# Mutating a minibinder against an Immunity protein 63 domain-containing protein

The starting design was an 87-residue helical minibinder that lay with its third helix across the target and its second helix alongside. The target was an Immunity protein 63 domain-containing protein from Actinomycetota, possibly just one domain of it.

Target sequence: MRRTTPDPELDALERRAHAIGERIGAPRAAYPPFGTRLDAGYPNVDRRDGAWVWEVHERGRLLEHRTTRDEDEILYWIFVDVTRWMGQEWARGRPSYAPDTRVTWAGRILELLADLEPRWLERFLREEDSWLSTVRWPDGPPDPYGGSWARRVRRRLRGPRSPPG

Starting design: MSEEVQFLTEEEIKAMTKEEREEAKKFFEELKEYASKVAKIYEKELEKALKAGDLELANKIEKQLLEVYRYKKAAVNVLAILAKLGE

Predicted complex (target, then binder):
């Protein structure tokens, strides 16, 4: 496990991510580690050579490596991970949706991304279509290009009931 | 009752002695490794169940996998705090 090194820009990114996540009640536990490599098959966020770095290591192997100078990009990667954790926690406390248990936690991810930033929801639907389209959604698959669909999903998920789990 | 591996707060970790932190590090590294192995097994079994169209089995496996992910993330969070506080 690599020791953290002080980095005020990385600390500032972490604070900004926490401030953004307050909109959806994201607990500290949901965030990937900042500045720490844990070799756990779990993402960590770092700053290297003036760029934001997203890495996943497991048993000494680098499984993912992404870099960007764009803060919106690193924040998107962070919040896909945060909302995945939150969706999984939400689903854990609820009955299964018998046709497909992915509906509960994946649906929560979509709701949370919509609450944070509709552009992030639209991007997520597009980039993750290969697996999202295989989920047995009760109302049919999400439309990654339909802005009105995203608004309807947001309204439905914020209504008096949640999807069954 | 998964509380026995629930998140230790940063405050709780800061209150530990050096010896307690080393013991915690060892425990959570082992938990992380164990959870990682179990997760890989369940992920493979989930893939098989989905390919076979066995949705009842797939749903059961996924519930177990969600619990395994919870334990893994809890361990990772503790290890990250220990690393941040460590010399």
């Amino acid at each position: 496990m690599r020791r953290t090194t002080p980095d005020p820009e990385l600390d500032a990114l972490e604070r900004r991510a926490h401030a953004i996540g307050e909109r959806i009640g994201a607990p500290r536990a949901a965030y990937p580690p900042f500045g720490t490599r844990l070799d756990a098959g779990y993402p960590n966020v770092d700053r290297r050579d003036g760029a934001w770095v997203w890495e996943v290591h497991e048993r000494g192997r680098l499984l993912e490596h992404r870099t960007t100078r764009d803060e919106d990009e690193i924040l998107y990667w962070i919040f896909v991970d945060v909302t995945r954790w939150m969706g999984q926690e939400w689903a854990r406390g609820r009955p299964s949706y018998a046709p497909d248990t992915r509906v509960t936690w994946a649906g929560r991810i979509l709701e949370l991304l919509a609450d944070l930033e509709p552009r992030w929801l639209e991007r997520f639907l597009r980039e993750e279509d290969s697996w999202l389209s295989t989920v047995r959604w009760p109302d049919g698959p999400p439309d990654p290009y339909g802005g009105s669909w995203a608004r309807r999903v947001r309204r439905r998920l914020r209504g008096p009931r949640s999807p069954p789990g | 009752m998964s509380e026995e591996v629930q998140f230790l707060t940063e405050e709780e970790i800061k209150a530990m002695t050096k010896e307690e932190r080393e013991e915690a590090k060892k425990f959570f590294e082992e938990l992380k490794e164990y959870a990682s192995k179990v997760a890989k097994i369940y992920e493979k079994e989930l893939e098989k169940a989905l390919k076979a169209g066995d949705l009842e089995l797939a749903n059961k496996i996924e519930k177990q996998l969600l619990e395994v992910y919870r334990y893994k993330k809890a361990a990772v969070n503790v290890l990250a705090i220990l690393a941040k506080l460590g010399e």

Nothing was measured at the bench: every structure and outcome here was computed.

Near the start of helix 3, binder Glu62 hydrogen-bonded to target Thr101 and Trp105. Midway along, binder Glu67 and Arg70 formed salt bridges with target Arg92 and Glu89, respectively. Farther on, binder Lys73, Val76 and Ala80 rested on a surface made by target Trp85, Tyr42, Leu38 and Pro33. From helix 2, binder Glu33 paired with target Arg59. All mutations below were in the binder.

## The middle and far end of helix 3

Variant 1 was Val5Phe/Ala83Glu, and computed binding went up. In the binder's opening loop, Val5 had made no lasting contact, and Phe5 only grazed target Ala29. On helix 3, Ala83 had rested against target Met1, whereas the longer Glu83 lay against target Thr36 and Leu38. That reach may have helped, though neither mutation was tested alone. Both were carried forward in the new running best.

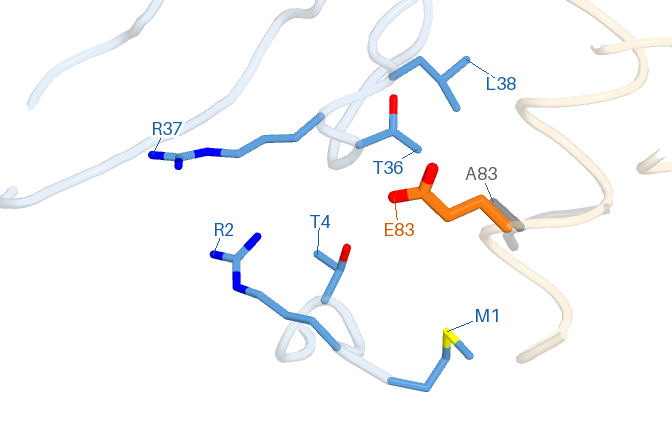
Ala83Glu near target Met1, Thr36 and Leu38, with the old side chain in gray, the new one in orange and target residues in blue. Throughout, dashed lines are the polar contacts of just the one model drawn; the text counts only contacts that most of the models share.

Variant 2, Tyr69Gln/Leu85Arg, was predicted to be very damaging. Binder Tyr69 had brushed target Gln88, while Gln69 made a backbone hydrogen bond with target Tyr42. Binder position 85 had no settled contact before or after. Elsewhere, contacts shifted both ways: binder Leu55 met target Arg136, for example, while binder Glu62 lost its packing against target Thr101. These changes did not clearly explain the drop.

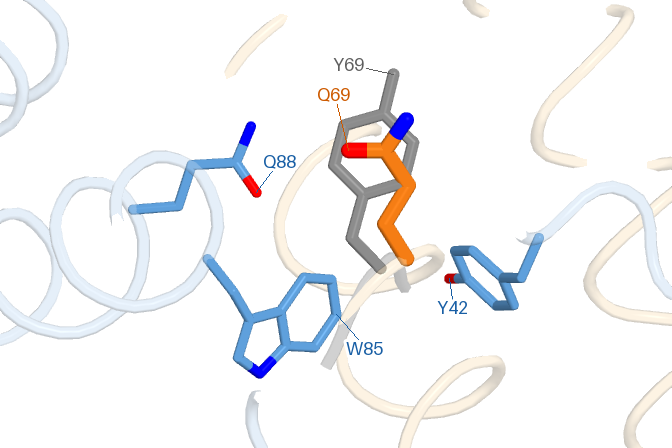
Tyr69Gln among target Tyr42, Trp85 and Gln88.

## Polar contacts along helices 2 and 3

With Glu33Asn/Glu62Asn, variant 3, the modelled interaction got much weaker. Binder Glu33 had formed the salt bridge to target Arg59, and binder Glu62 had touched target Thr101 while hydrogen-bonding to Trp105. The variant could not be placed reliably, so its new contacts were unknown. Asparagine is shorter than glutamate and uncharged, and plausibly failed to replace it at one or both sites.

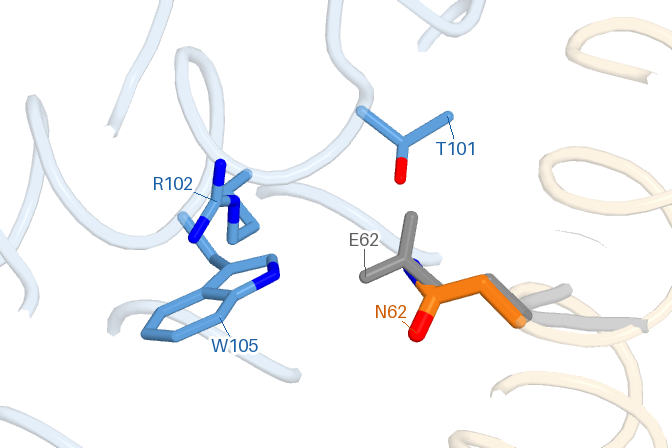
Glu62Asn, overlaid on the earlier design's pose, with target Thr101, Arg102 and Trp105.

Variant 4 carried Leu55Gln/Lys72Tyr and was expected to be a far weaker binder. Binder Leu55 had only skimmed target Ala98 and Pro99, as binder Lys72 had target Ala40 and Gly41. No dependable arrangement of the complex emerged, and the loss of such light contacts did not readily account for that.

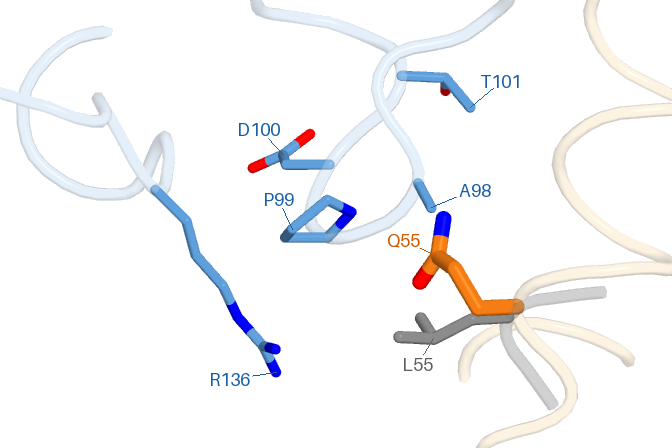
Leu55Gln, overlaid on the earlier pose, near target Ala98, Pro99 and Arg136.

For variant 5, Asn59Lys/Lys72His, computed binding went down sharply. Binder Asn59 had lain against target Ser96, and the variant's position on the target was uncertain. This second replacement of Lys72 suggested that a flexible, positive side chain suited the site beside target Ala40, although the lysine introduced at 59 could equally have been responsible.

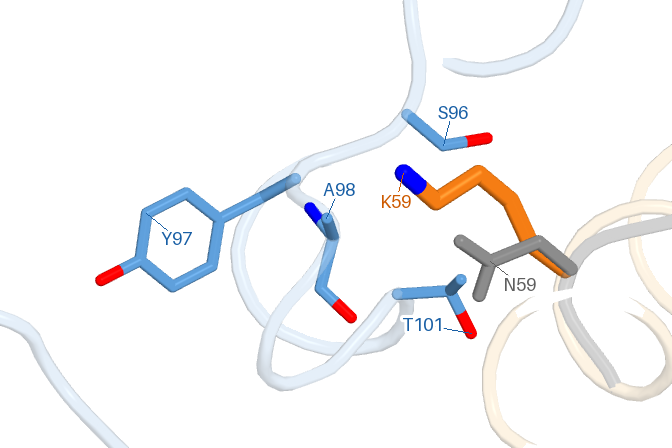
Asn59Lys, overlaid on the earlier pose, beside target Ser96, Tyr97 and Thr101.

Glu67Asn/Lys72Tyr, variant 6, made the modelled interaction far weaker. It removed the charge with which binder Glu67 paired with target Arg92, and again put a bulky ring at binder position 72. No trustworthy pose was found, and either change might have been enough.

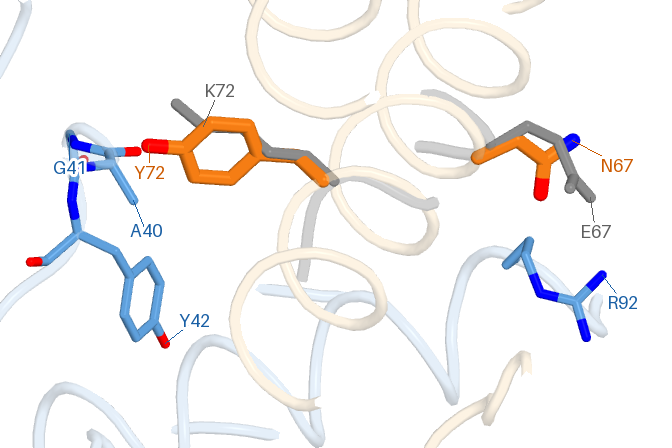
Glu67Asn/Lys72Tyr, overlaid on the earlier pose, with target Ala40, Gly41, Tyr42 and Arg92.

Variant 7, Asn77Glu/Glu83Asn, was predicted to be severely damaging. Binder Asn77 had hydrogen-bonded to the backbone of target Ala29, and binder Glu83 had leaned on target Thr36 and Leu38. The new contacts could not be read with confidence. Glutamate normally cannot donate a hydrogen bond as asparagine does, and the shorter side chain at 83 may have fallen short of the target loop.

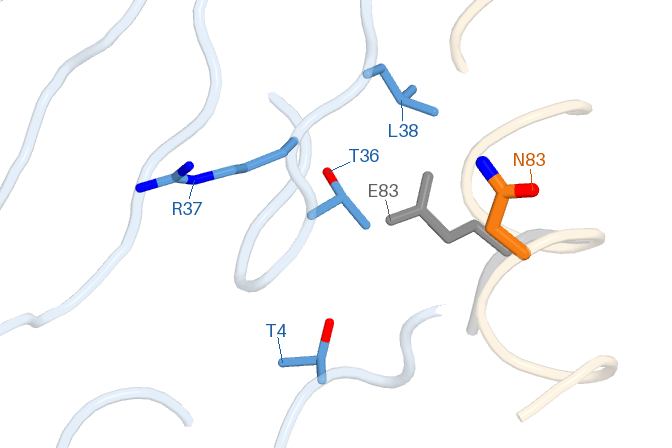
Glu83Asn, overlaid on the earlier pose, near target Thr36, Arg37 and Leu38.

In variant 8, Ser36Trp/Glu67Gln, computed binding went down a long way. On helix 2, Ser36 had scarcely reached target Glu58, whereas Trp36 hydrogen-bonded to it and pressed against both it and Arg59. However, binder Gln67 kept only a glancing contact with target Arg92 in place of the salt bridge, and binder Ala80 and Glu83 lost their packing against target Pro33 and Leu38, respectively. The gains on helix 2 apparently did not offset the losses along helix 3.

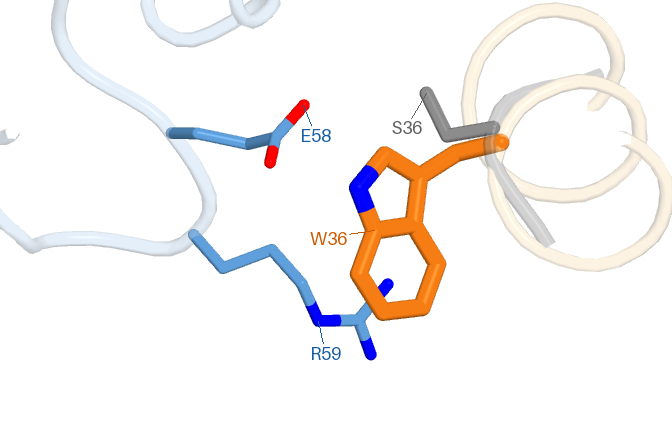
Ser36Trp beside target Glu58 and Arg59.

Variant 9, Lys37Arg/Tyr69Pro, was expected to be a much weaker binder. Neither side chain at position 37, on helix 2, held a consistent contact, while binder Pro69 sat more firmly against target Gln88 than the tyrosine had. The contacts did not explain the result, but proline lacks a backbone amide hydrogen and may have disturbed helix 3.

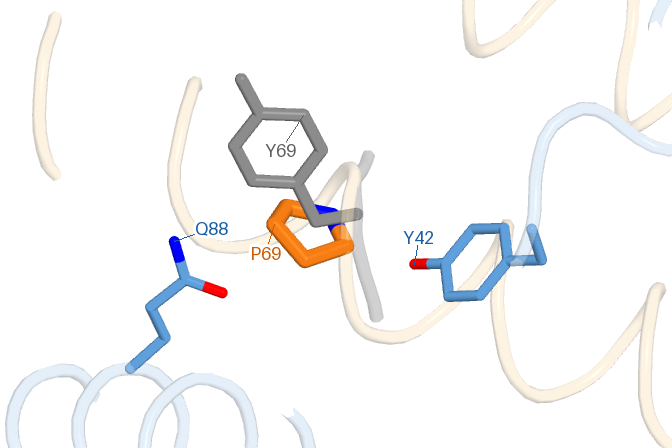
Tyr69Pro with target Tyr42 and Gln88.

The modelled interaction of variant 10, Glu62Gln/Glu67Trp, got far weaker. Binder Glu62 had bonded to target Trp105 and binder Glu67 to target Arg92; with both charges gone, no convincing placement remained. Glutamine preserves glutamate's length, but the accompanying tryptophan left it unclear whether Gln62 alone would have been tolerated.

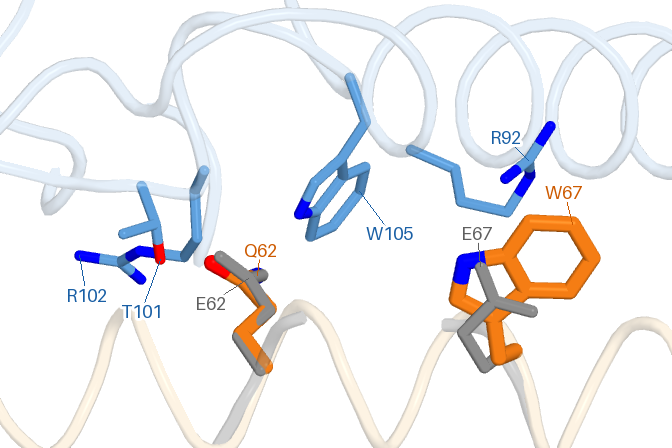
Glu62Gln/Glu67Trp, overlaid on the earlier pose, with target Arg92, Thr101 and Trp105.

## The surface around target Leu38 and Trp85

Variant 11 combined Tyr69Gln/Ala80Val, and the modelled interaction got stronger. Binder Gln69 lay against target Trp85, replacing the tyrosine's faint contact with Gln88. Binder Val80 kept alanine's contact with target Pro33 and also reached Leu38, a plausible fit for a slightly larger nonpolar side chain. Elsewhere, binder Leu55 met target Arg136 and binder Asn59 gained hydrogen bonds to target Thr101, though some neighbouring contacts lapsed.

Tyr69Gln had also been in variant 2, so the opposite outcomes pointed to its partners: Val80 may have helped, Arg85 may have hurt, or both. Tyr69Gln/Ala80Val joined Val5Phe/Ala83Glu in the running best.

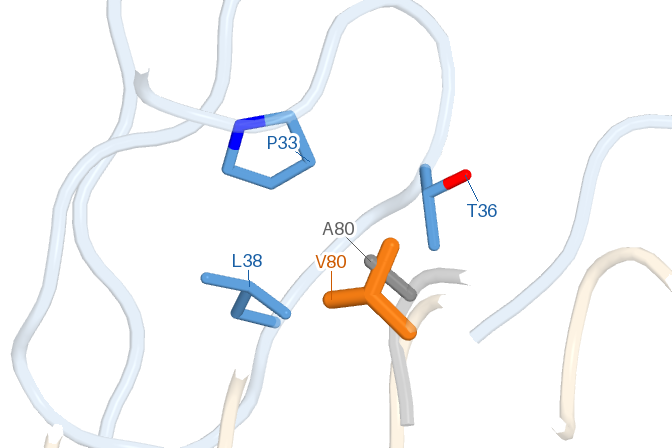
Ala80Val near target Pro33, Thr36 and Leu38.

With Glu4Val/Arg70Gly, variant 12, computed binding went down. In the binder's opening loop, Val4 retained the glutamate's contacts with target Pro27 and Ala29 and added Ala30 and Trp85. Binder Gly70, however, gave up arginine's salt bridge to target Glu89 and its packing against Arg92. That loss, or glycine's tendency to loosen helices, probably outweighed the added nonpolar contact.

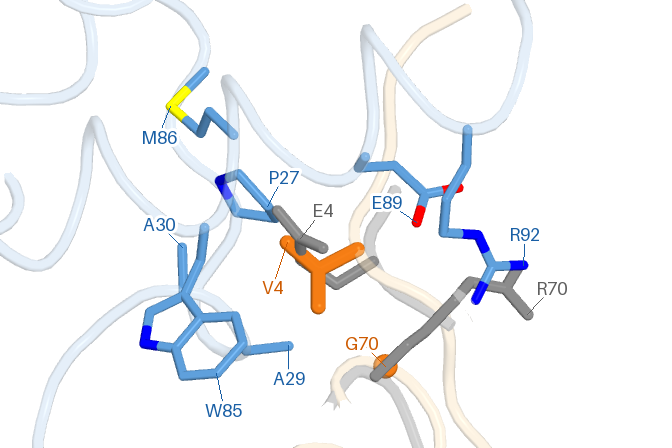
Glu4Val/Arg70Gly with target Pro27, Ala29, Trp85, Glu89 and Arg92.

## The sites at target Trp105 and Arg92, and the interface edges

Variant 13, Glu62Ala/Lys84Leu, was predicted to be highly damaging. In the running best, binder Glu62 hydrogen-bonded to target Thr101 and Trp105, while binder Lys84 merely brushed target Phe34 and Thr36. The variant had no reliable pose. Alanine's side chain cannot form those bonds, making position 62 the likelier cause.

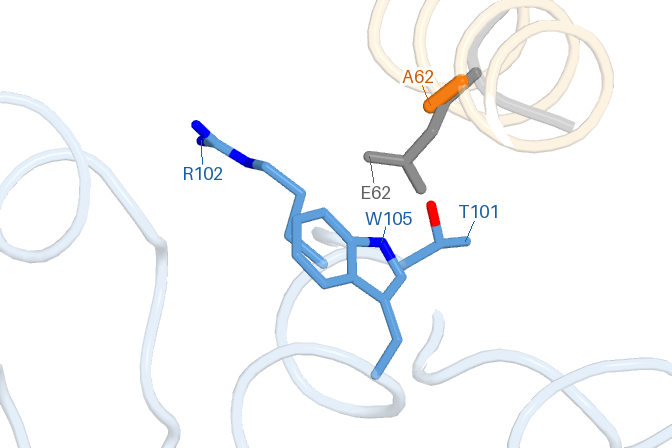
Glu62Ala, overlaid on the earlier pose, facing target Thr101, Arg102 and Trp105.

Glu67Gln/Lys84Ser, variant 14, was expected to give a much weaker binder. Its placement was too uncertain to show new contacts. Glutamine has nearly the shape of binder Glu67 but cannot form its salt bridge with target Arg92, so, as in variant 8, charge seemed to matter. A contribution from position 84 could not be excluded.

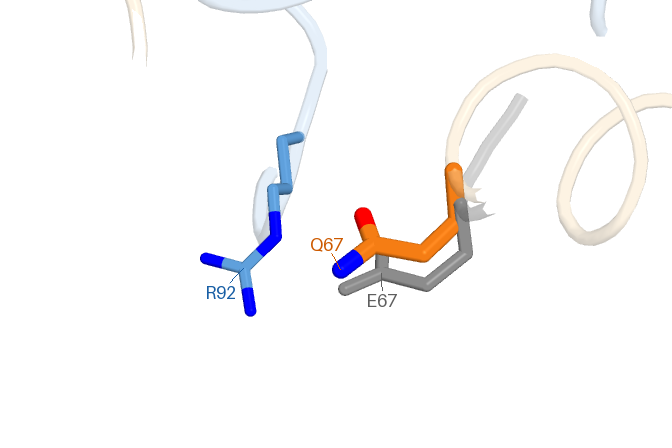
Glu67Gln, overlaid on the earlier pose, beside target Arg92.

Variant 15 was Ser2Asn/Glu62Met, and computed binding went down steeply. Binder Ser2, in the opening loop, had made only passing contact with target Gly25, Pro27 and Met86. No well-defined complex was predicted. Methionine is long but nonpolar, which suggested that length alone could not replace the hydrogen bonds of binder Glu62.

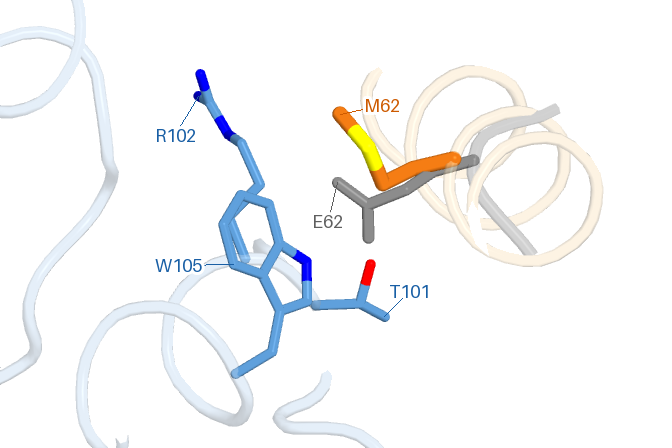
Glu62Met, overlaid on the earlier pose, with target Thr101, Arg102 and Trp105.

## The whole interface

The overall best was variant 11, carrying Val5Phe/Tyr69Gln/Ala80Val/Ala83Glu. It was expected to be a far stronger binder than the starting design, and its interface was predicted with confidence.

Final design: MSEEFQFLTEEEIKAMTKEEREEAKKFFEELKEYASKVAKIYEKELEKALKAGDLELANKIEKQLLEVQRYKKAAVNVLVILEKLGE

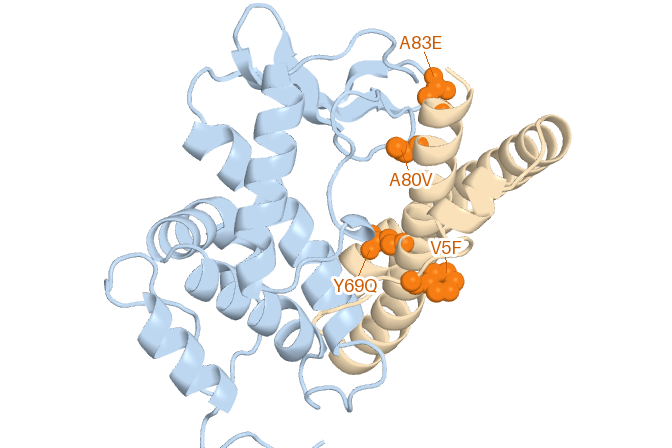
The final complex, with the target pale blue, the binder pale orange and the side chains that differ from the start as orange spheres.

The predictions favored a binder with an unbroken helix 3 and matched polar partners: Glu62 for target Thr101 and Trp105, Glu67 for target Arg92, and Arg70 for target Glu89. They also favored keeping binder Asn77 for the backbone of target Ala29, Glu33 for target Arg59, and Lys72, which paired with target Glu58 in the final model. Because mutations came in pairs, these assignments remained inferences, best supported at positions 62 and 67.

Packing completed the favored interface, with binder Gln69 and Lys73 against target Trp85, compact nonpolar Val76 and Val80 over target Leu38, and Glu83 reaching target Thr36. The predictions argued against neutralizing the paired charges, placing proline or glycine within helix 3, or trading a central salt bridge for extra contact at the edge.